Changes to a minibinder against a Devosia SET domain-containing protein

Target, a SET domain-containing protein from Devosia (possibly one domain of it): MNLHIDSFTEAFLGDGAYVPTVADAVVGPSRIAGRGLFSSRARRAGELLAELDGQLVEWERFPQVLETLEWNAVTQELLLVRPLRTSYGLINHSSDPNVVIDPDGRHMRCARAVELGEEFTMDYLAQPVPEAYLVLPEAKVLRGER

Starting binder: MFSFSFSKKGKKDFYILIFVGTVKNALERYKKGKLSEDTFLEYISQLLKIAIKMGNPELFKEILKIIEER

Folding the sequences together gives this model.
């Protein structure tokens, strides 16, 4: 699950639009939440899925970014921010993930082998997500609340 | 804190910077063979469509300028 859902893609192009930044992946209904991203081929552990694009933003200078754009955390203070929904934003959260982001905050890799048709998942809490976001209502699932 | 003092003009300038940076990054990665042609075109297409729907001709012009200067 993307920690942020209000993107220019969604606002202007509709909730189905996204940039397919992970090759050989398809969007489908998820047993975890809403829609998810599924691998259309087998993948090895360590295989690179994508290099994450974006602009580094100090979120305290532009705090609305926490709730308005797609992002991933690089540090507690720095987010890699995108104006478009990408394949990243369709990967659901799991505490037992098959995708990991490298420490540079820029490279998504398979944390283990992924089978054809398996849903990609990522542990959003393995990122240095700002505390200011974690206390928001939209982060409820990450806090273990229903 | 900054979000409440963030004027409509200042908010617009922030998003323009993000769009411009995204176009530049996508173009650079495409030239280096790190981004497929299909993905690059999707980035550009969606950003241009958004600029049109926002009614923001300056953003549209900036995107085209970057592509022309490649």
């Amino acid at each position: 699950m993307n920690l942020h859902i209000d993107s220019f893609t969604e606002a202007f192009l509709g909730d189905g639009a996204y940039v397919p930044t992970v090759a050989d992946a398809v969007v489908g209904p998820s047993r975890i939440a809403g829609r998810g991203l599924f691998s259309s081929r087998a993948r090895r552990a360590g295989e690179l899925l994508a290099e994450l694009d974006g602009q580094l933003v100090e979120w305290e200078r532009f705090p609305q970014v926490l709730e308005t754009l797609e992002w991933n955390a690089v540090t507690q203070e720095l987010l890699l921010v995108r104006p478009l929904r990408t394949s990243y934003g369709l990967i659901n959260h799991s505490s037992d993930p098959n995708v990991v982001i490298d420490p540079d905050g820029r490279h998504m890799r398979c944390a283990r082998a992924v089978e054809l048709g398996e849903e990609f998942t990522m542990d959003y809490l393995a990122q240095p997500v700002p505390e200011a976001y974690l206390v928001l209502p939209e982060a409820k699932v990450l806090r273990g609340e229903r | 804190m900054f979000s409440f003092s963030f004027s409509k003009k200042g908010k617009k300038d922030f998003y323009i910077l993000i769009f411009v940076g995204t176009v530049k990054n996508a173009l650079e990665r495409y030239k280096k063979g790190k981004l497929s042609e299909d993905t690059f075109l999707e980035y550009i297409s969606q950003l241009l469509k958004i600029a049109i729907k926002m009614g923001n001709p300056e953003l549209f012009k900036e995107i085209l300028k970057i592509i022309e200067e490649r």

All structures here, and all gains, losses and ties in binding, were computed rather than measured.

Trial 1. Histidine in place of Phe19 and tryptophan in place of Glu42 on the binder: predicted binding was far down against the starting design, which stayed the template (the best design so far). Phe19 had packed against the target's Phe8 and Pro83, and Glu42 against its Val19 and Pro20. The variant could not be placed reliably on the target. A polar ring on a hydrophobic patch or an oversized side chain could each have been responsible.

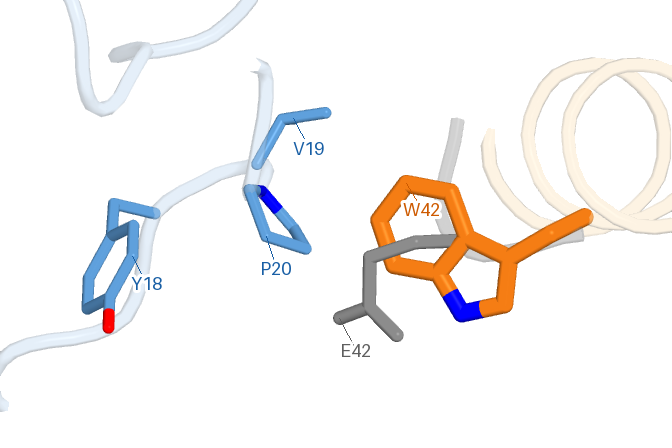
Tryptophan in place of Glu42 near target Tyr18, Val19 and Pro20, with the old side chain gray, the new one orange and target residues blue. Each close-up shows one of several predicted models, with close polar atoms joined by dashes; only those that persist from model to model count as bonds in the text.

Trial 2. Following glutamine in place of Asn25, in the binder's first helix, predicted affinity increased. Gln25 kept the hydrogen bond to the target's Gly54 backbone and added packing on Asp53, plausibly through its extra methylene. The binder's Arg29 traded its salt bridge with Asp53 for a hydrogen bond to the target's Leu52 backbone, while binder Tyr15 and Gly21 lost their hydrogen bonds. This variant became the template.

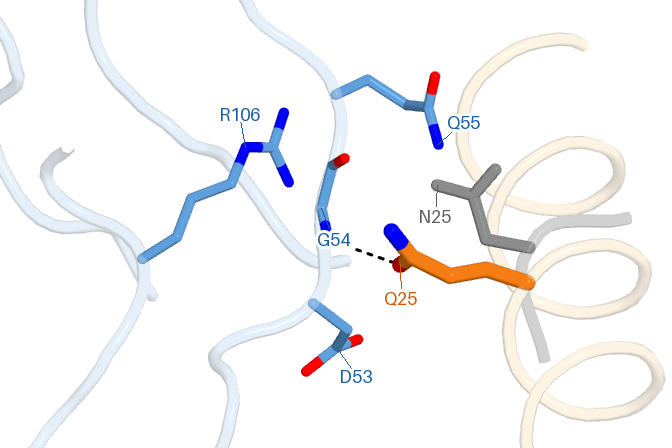
Glutamine in place of Asn25, with target Asp53, Gly54, Gln55 and Arg106.

Trial 3. With glutamine in place of Leu17 and aspartate in place of Arg29, the binder was predicted to be a looser partner, and the template stood. Position 17 made no lasting target contact either way. Arg29, though close to the target's Arg106, had formed a salt bridge with Glu51, hydrogen bonded to the Glu51 and Leu52 backbone, and packed on Asp53. Asp29 kept none of this. A short acid facing an acidic patch was the likelier cause, though it was not tested alone.

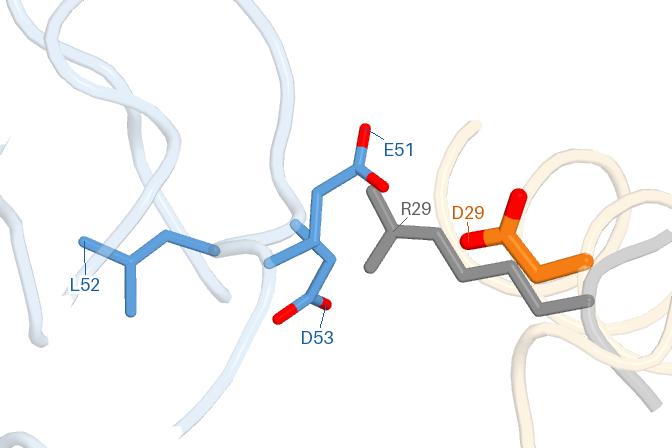
Aspartate in place of Arg29, with target Glu51, Leu52 and Asp53.

Trial 4. When phenylalanine went in place of Tyr15 and methionine in place of Gln46, predicted affinity fell sharply, so neither was kept. Phe15 stayed on the target's Phe8 but left Leu69. Met46, in the second helix, spread onto the target's Ala17, Tyr18 and Val19, but could not make glutamine's hydrogen bond to the Tyr18 backbone. The wider packing evidently did not cover the pair's losses.

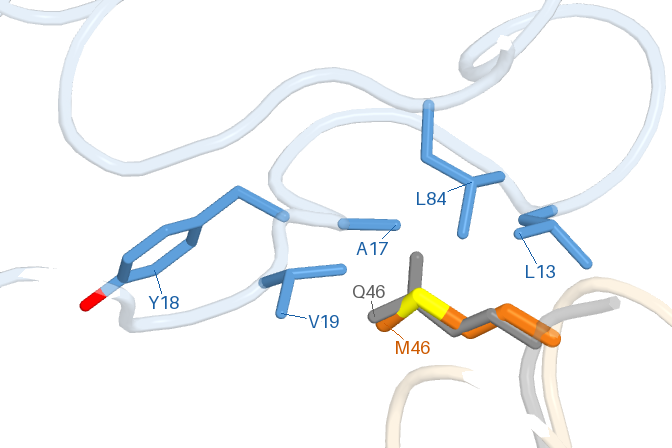
Methionine in place of Gln46, with target Leu13, Ala17, Tyr18, Val19 and Leu84.

Trial 5. The variant with phenylalanine in place of Ile18 and serine in place of Gly21 was predicted to bind about as tightly as the template, which stayed. Phe18 kept isoleucine's contacts with the target's Gln55 and Pro83 and also reached Leu69, Val81 and Arg82, while Ser21 hydrogen bonded to Gln55. However, the binder's Phe14 came off the target's Val57, Phe62 and Val65, which may have cancelled those gains.

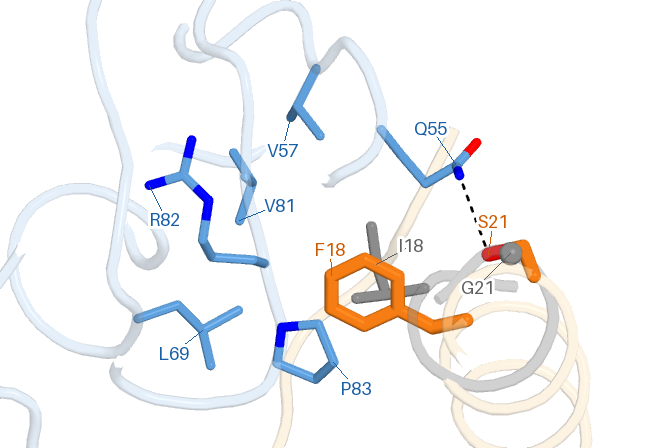
Phenylalanine in place of Ile18 and serine in place of Gly21, with target Gln55, Val57, Leu69, Val81, Arg82 and Pro83.

Trial 6. Leucine in place of both Phe19 and Gly21: predicted binding was up against the template. Leu19 held the target's Pro83 but gave up Phe8, and Leu21 packed on Gln55, which glycine had only grazed. The binder's Tyr15 regained its hydrogen bond to the target's Thr68, although Arg29 lost its salt bridge with Glu51. Leucine also suits a helix better than glycine does, but the credit could not be divided. Both changes were carried into the new template.

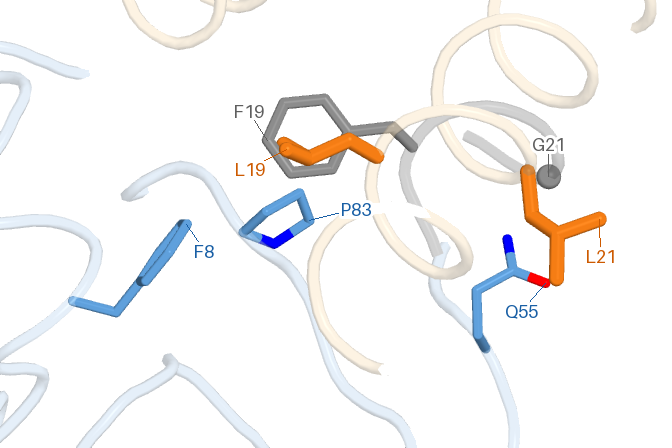
Leucine in place of Phe19 and Gly21, with target Phe8, Gln55 and Pro83.

Trial 7. Following tyrosine in place of Glu42, computed affinity decreased steeply, and the change was dropped. Tyr42 still packed on the target's Val19 and Pro20, and added packing and a backbone hydrogen bond at Tyr18. Across the interface, though, binder Tyr15 moved from the target's Thr68 to Pro83, and binder Phe14 left Val65. The bulky ring may have won its local contacts by unseating the first helix.

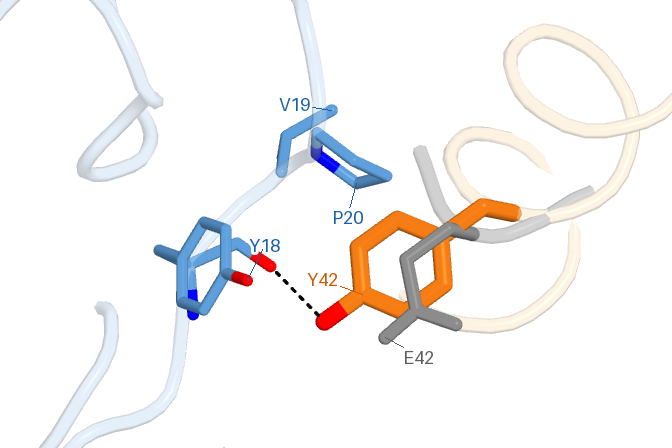
Tyrosine in place of Glu42, with target Tyr18, Val19 and Pro20.

Trial 8. With glutamine in place of Thr39, the target was predicted to find the binder an essentially unchanged partner, and the template stood. Both side chains, on the second helix, hydrogen bonded to the target's Pro20 backbone. The donor group seemed to matter more here than the length of the side chain carrying it.

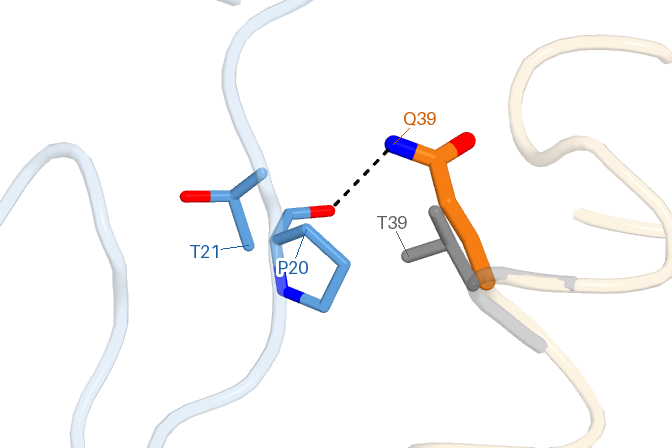
Glutamine in place of Thr39, with target Pro20 and Thr21.

Trial 9. When tyrosine went in place of Phe6, predicted affinity held, and the template was retained. Phe6, in the binder's N-terminal loop, had rested on the target's Phe62, whereas Tyr6 found no consistent contact. That aromatic pairing apparently contributed little.

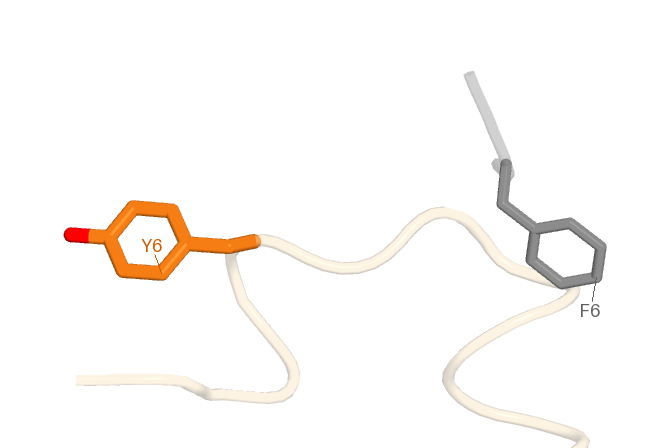
Tyrosine in place of Phe6, with the old binder laid onto the new pose and no target residue near enough to draw.

Trial 10. Taken alone, methionine in place of Glu42 gave a variant expected to bind about as tightly as the template, which stayed. Met42 packed on the target's Val19 and Pro20 just as glutamate had. Set beside the tyrosine result, this suggested that the site suited a slim, flexible side chain and did not need the charge.

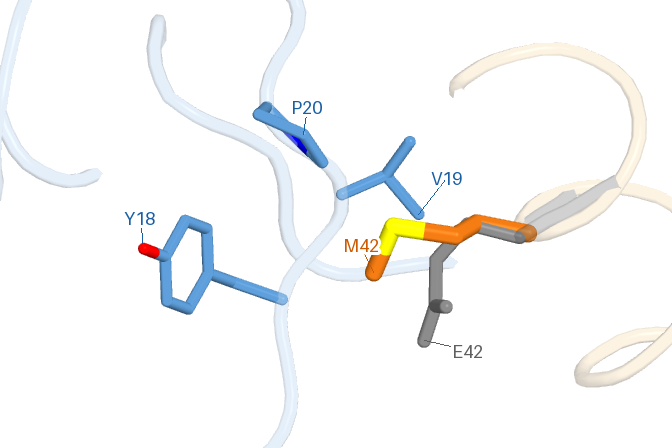
Methionine in place of Glu42, with target Tyr18, Val19 and Pro20.

Trial 11. Tryptophan in place of Phe4: predicted binding was flat against the template, so it was not adopted. Neither ring settled on the target from this loop position, leaving the added hydrophobic surface little to do. Elsewhere, binder Ile18 picked up the target's Val81 and binder Phe6 left Phe62.

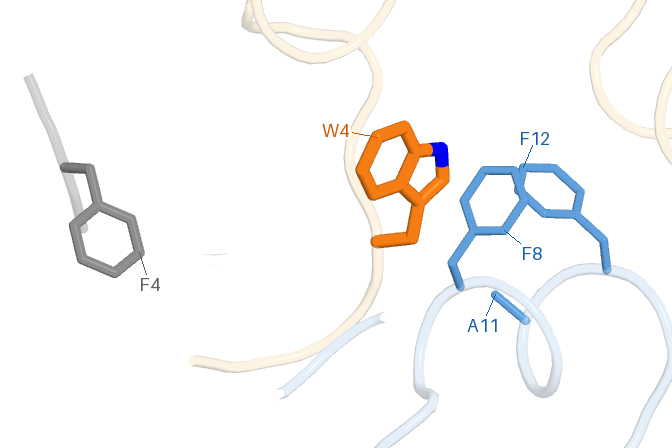
Tryptophan in place of Phe4, with the old binder laid onto the new pose, and target Phe8, Ala11 and Phe12.

Trial 12. Following glutamine in place of Phe6, modelled affinity was maintained, and the template stayed. Like tyrosine, glutamine let go of the target's Phe62. Removing the ring altogether at no clear cost strengthened the case that this loop position was peripheral.

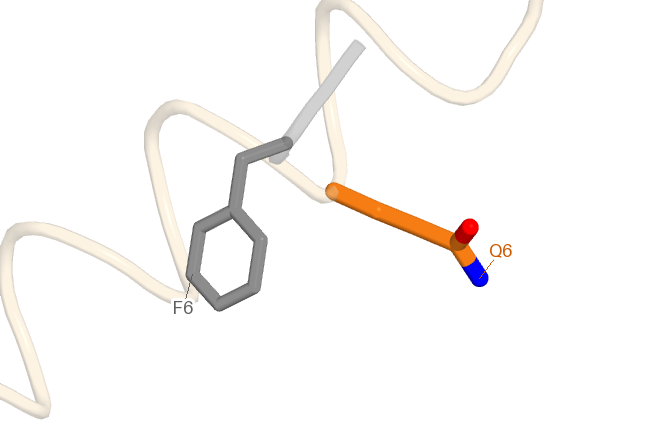
Glutamine in place of Phe6, with the old binder laid onto the new pose and no target residue near enough to draw.

Trial 13. With tyrosine in place of Ile50, the binder was predicted to be a much looser partner, and the change was dropped. From the second helix, Ile50 had sat against the target's Phe8, Phe12 and Leu13. Tyr50 lost Phe8, and binder Gln25 lost its packing on the target's Gly54 and its hydrogen bond to Gln55. A long, flat ring probably fitted this hydrophobic patch less well than a compact branched chain.

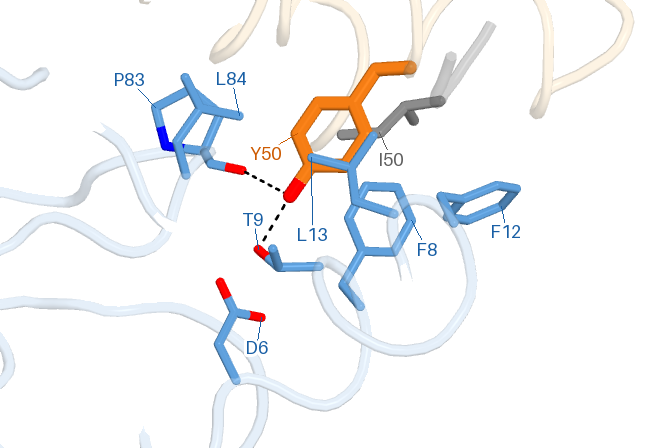
Tyrosine in place of Ile50, with target residues including Phe8, Phe12, Leu13, Pro83 and Leu84.

Trial 14. When tyrosine went in place of Phe6 and phenylalanine in place of Ile18, predicted affinity fell, and the template stood. Tyr6 left the target's Phe62 and only brushed Arg61. Phe18 again reached Leu69, Val81 and Arg82, but binder Phe14 lost the target's Val57 and binder Gln25 lost its hydrogen bond to Gln55. Since Tyr6 alone had been neutral, crowding by Phe18 was the likelier cause, although Phe18 had been tolerated alongside Ser21 on the earlier template.

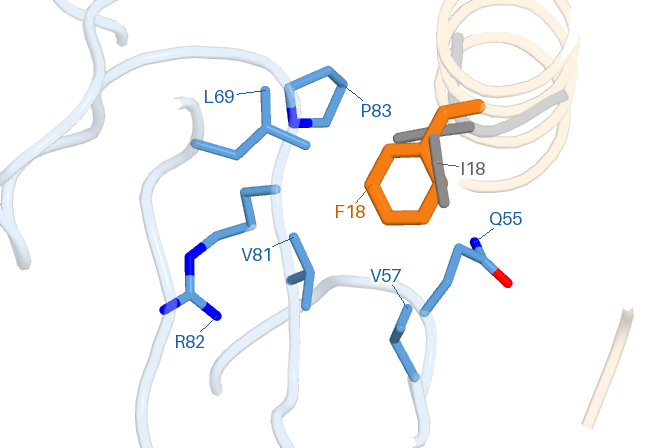
Phenylalanine in place of Ile18, with target Gln55, Val57, Leu69, Val81, Arg82 and Pro83.

Trial 15. Taken alone, phenylalanine in place of Tyr15 was expected to bind the target less tightly than the template, and was not kept. The ring still packed on the target's Phe8 and Leu69 and picked up Gln64, but it lost both the packing and the hydrogen bond at Thr68. As only the hydroxyl had been removed, that polar anchor looked useful on this template.

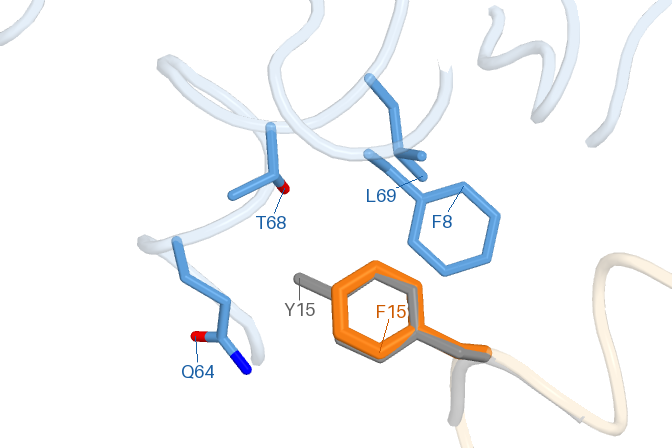
Phenylalanine in place of Tyr15, with target Phe8, Gln64, Thr68 and Leu69.

Trial 16. Tyrosine in place of Phe14 and phenylalanine in place of Ile50: predicted binding was far down against the template, which stayed. Tyr14 kept the target's Phe62 but lost Val57 and Val65, while Phe50 kept Phe12 but lost Phe8 and Leu13. The binder shifted on the target, and its Tyr15 left Thr68. A hydroxyl among nonpolar residues and another ring at position 50 were both plausible causes.

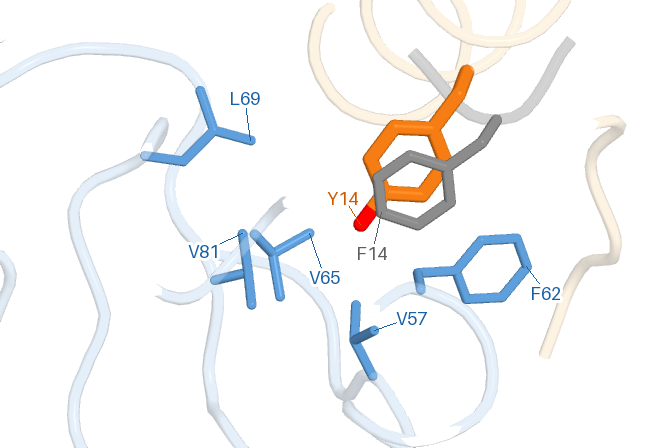
Tyrosine in place of Phe14, with target Val57, Phe62, Val65, Leu69 and Val81.

Trial 17. Following glycine in place of Tyr43, predicted affinity decreased drastically, and the template stood. Tyr43 had packed on the target's Val19, Thr21 and Leu84 while hydrogen bonding to Asp53. Without it, no dependable bound arrangement emerged. Glycine removed both the ring and the hydroxyl, and may also have loosened the second helix.

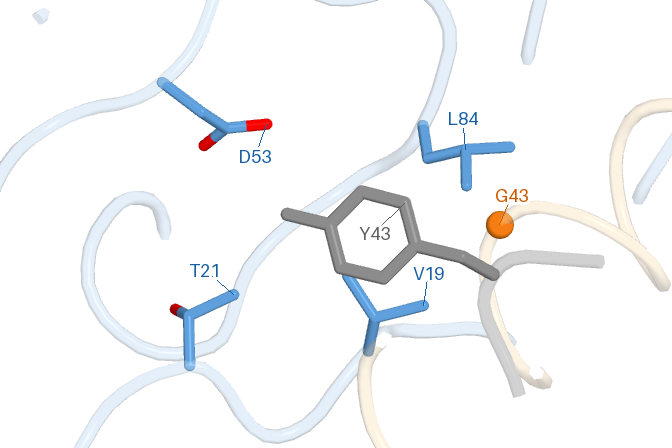
Glycine in place of Tyr43, with the variant laid onto the earlier design's pose, and target Val19, Thr21, Asp53 and Leu84.

The best design overall was the template from trial 6, carrying Leu19, Leu21 and Gln25, and it was predicted to bind far better than the starting binder.

Final binder: MFSFSFSKKGKKDFYILILVLTVKQALERYKKGKLSEDTFLEYISQLLKIAIKMGNPELFKEILKIIEER

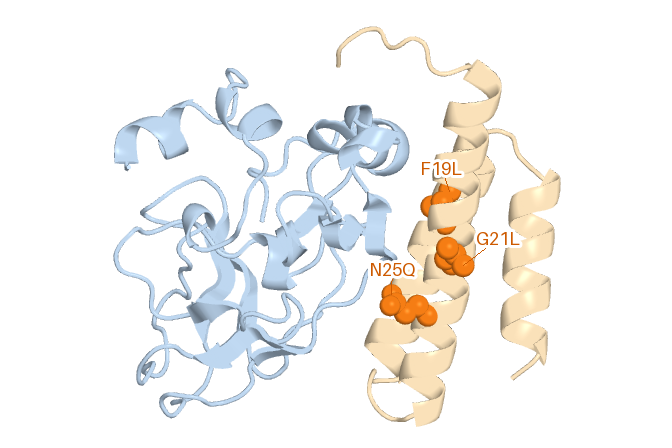
The final complex, with the target pale blue, the binder pale orange and the side chains that differ from the start as orange spheres.

For this target, the predictions favored two helices with closely fitting hydrophobic side chains, supported by hydrogen bonds. On the binder's first helix, that meant Phe14 against the target's Val57, Phe62 and Val65, Tyr15 with its hydroxyl on Thr68, and the aliphatic Ile18, Leu19 and Leu21 over Pro83 and Gln55, the leucines having been tested only together. Toward the target's acidic stretch from Glu51 to Gly54, they favored glutamine at 25 and probably a positive side chain at 29; the binder's Lys34 also paired with Glu51 in the final model.

On the second helix, they favored Tyr43 spanning the target's Val19, Leu84 and Asp53, and compact Ile50 on Phe8, Phe12 and Leu13. Hydrogen bond donors suited position 39 and probably 46, and position 42 accepted slim side chains, charged or not. Changes at loop positions 4 and 6 made little difference on their own.

The predictions argued against aromatic rings at 42 or 50, removing the Tyr15 hydroxyl or the Tyr43 side chain, and probably an acid at 29. Extra contacts from a larger side chain brought no predicted gain when they came with the loss of Phe14's packing.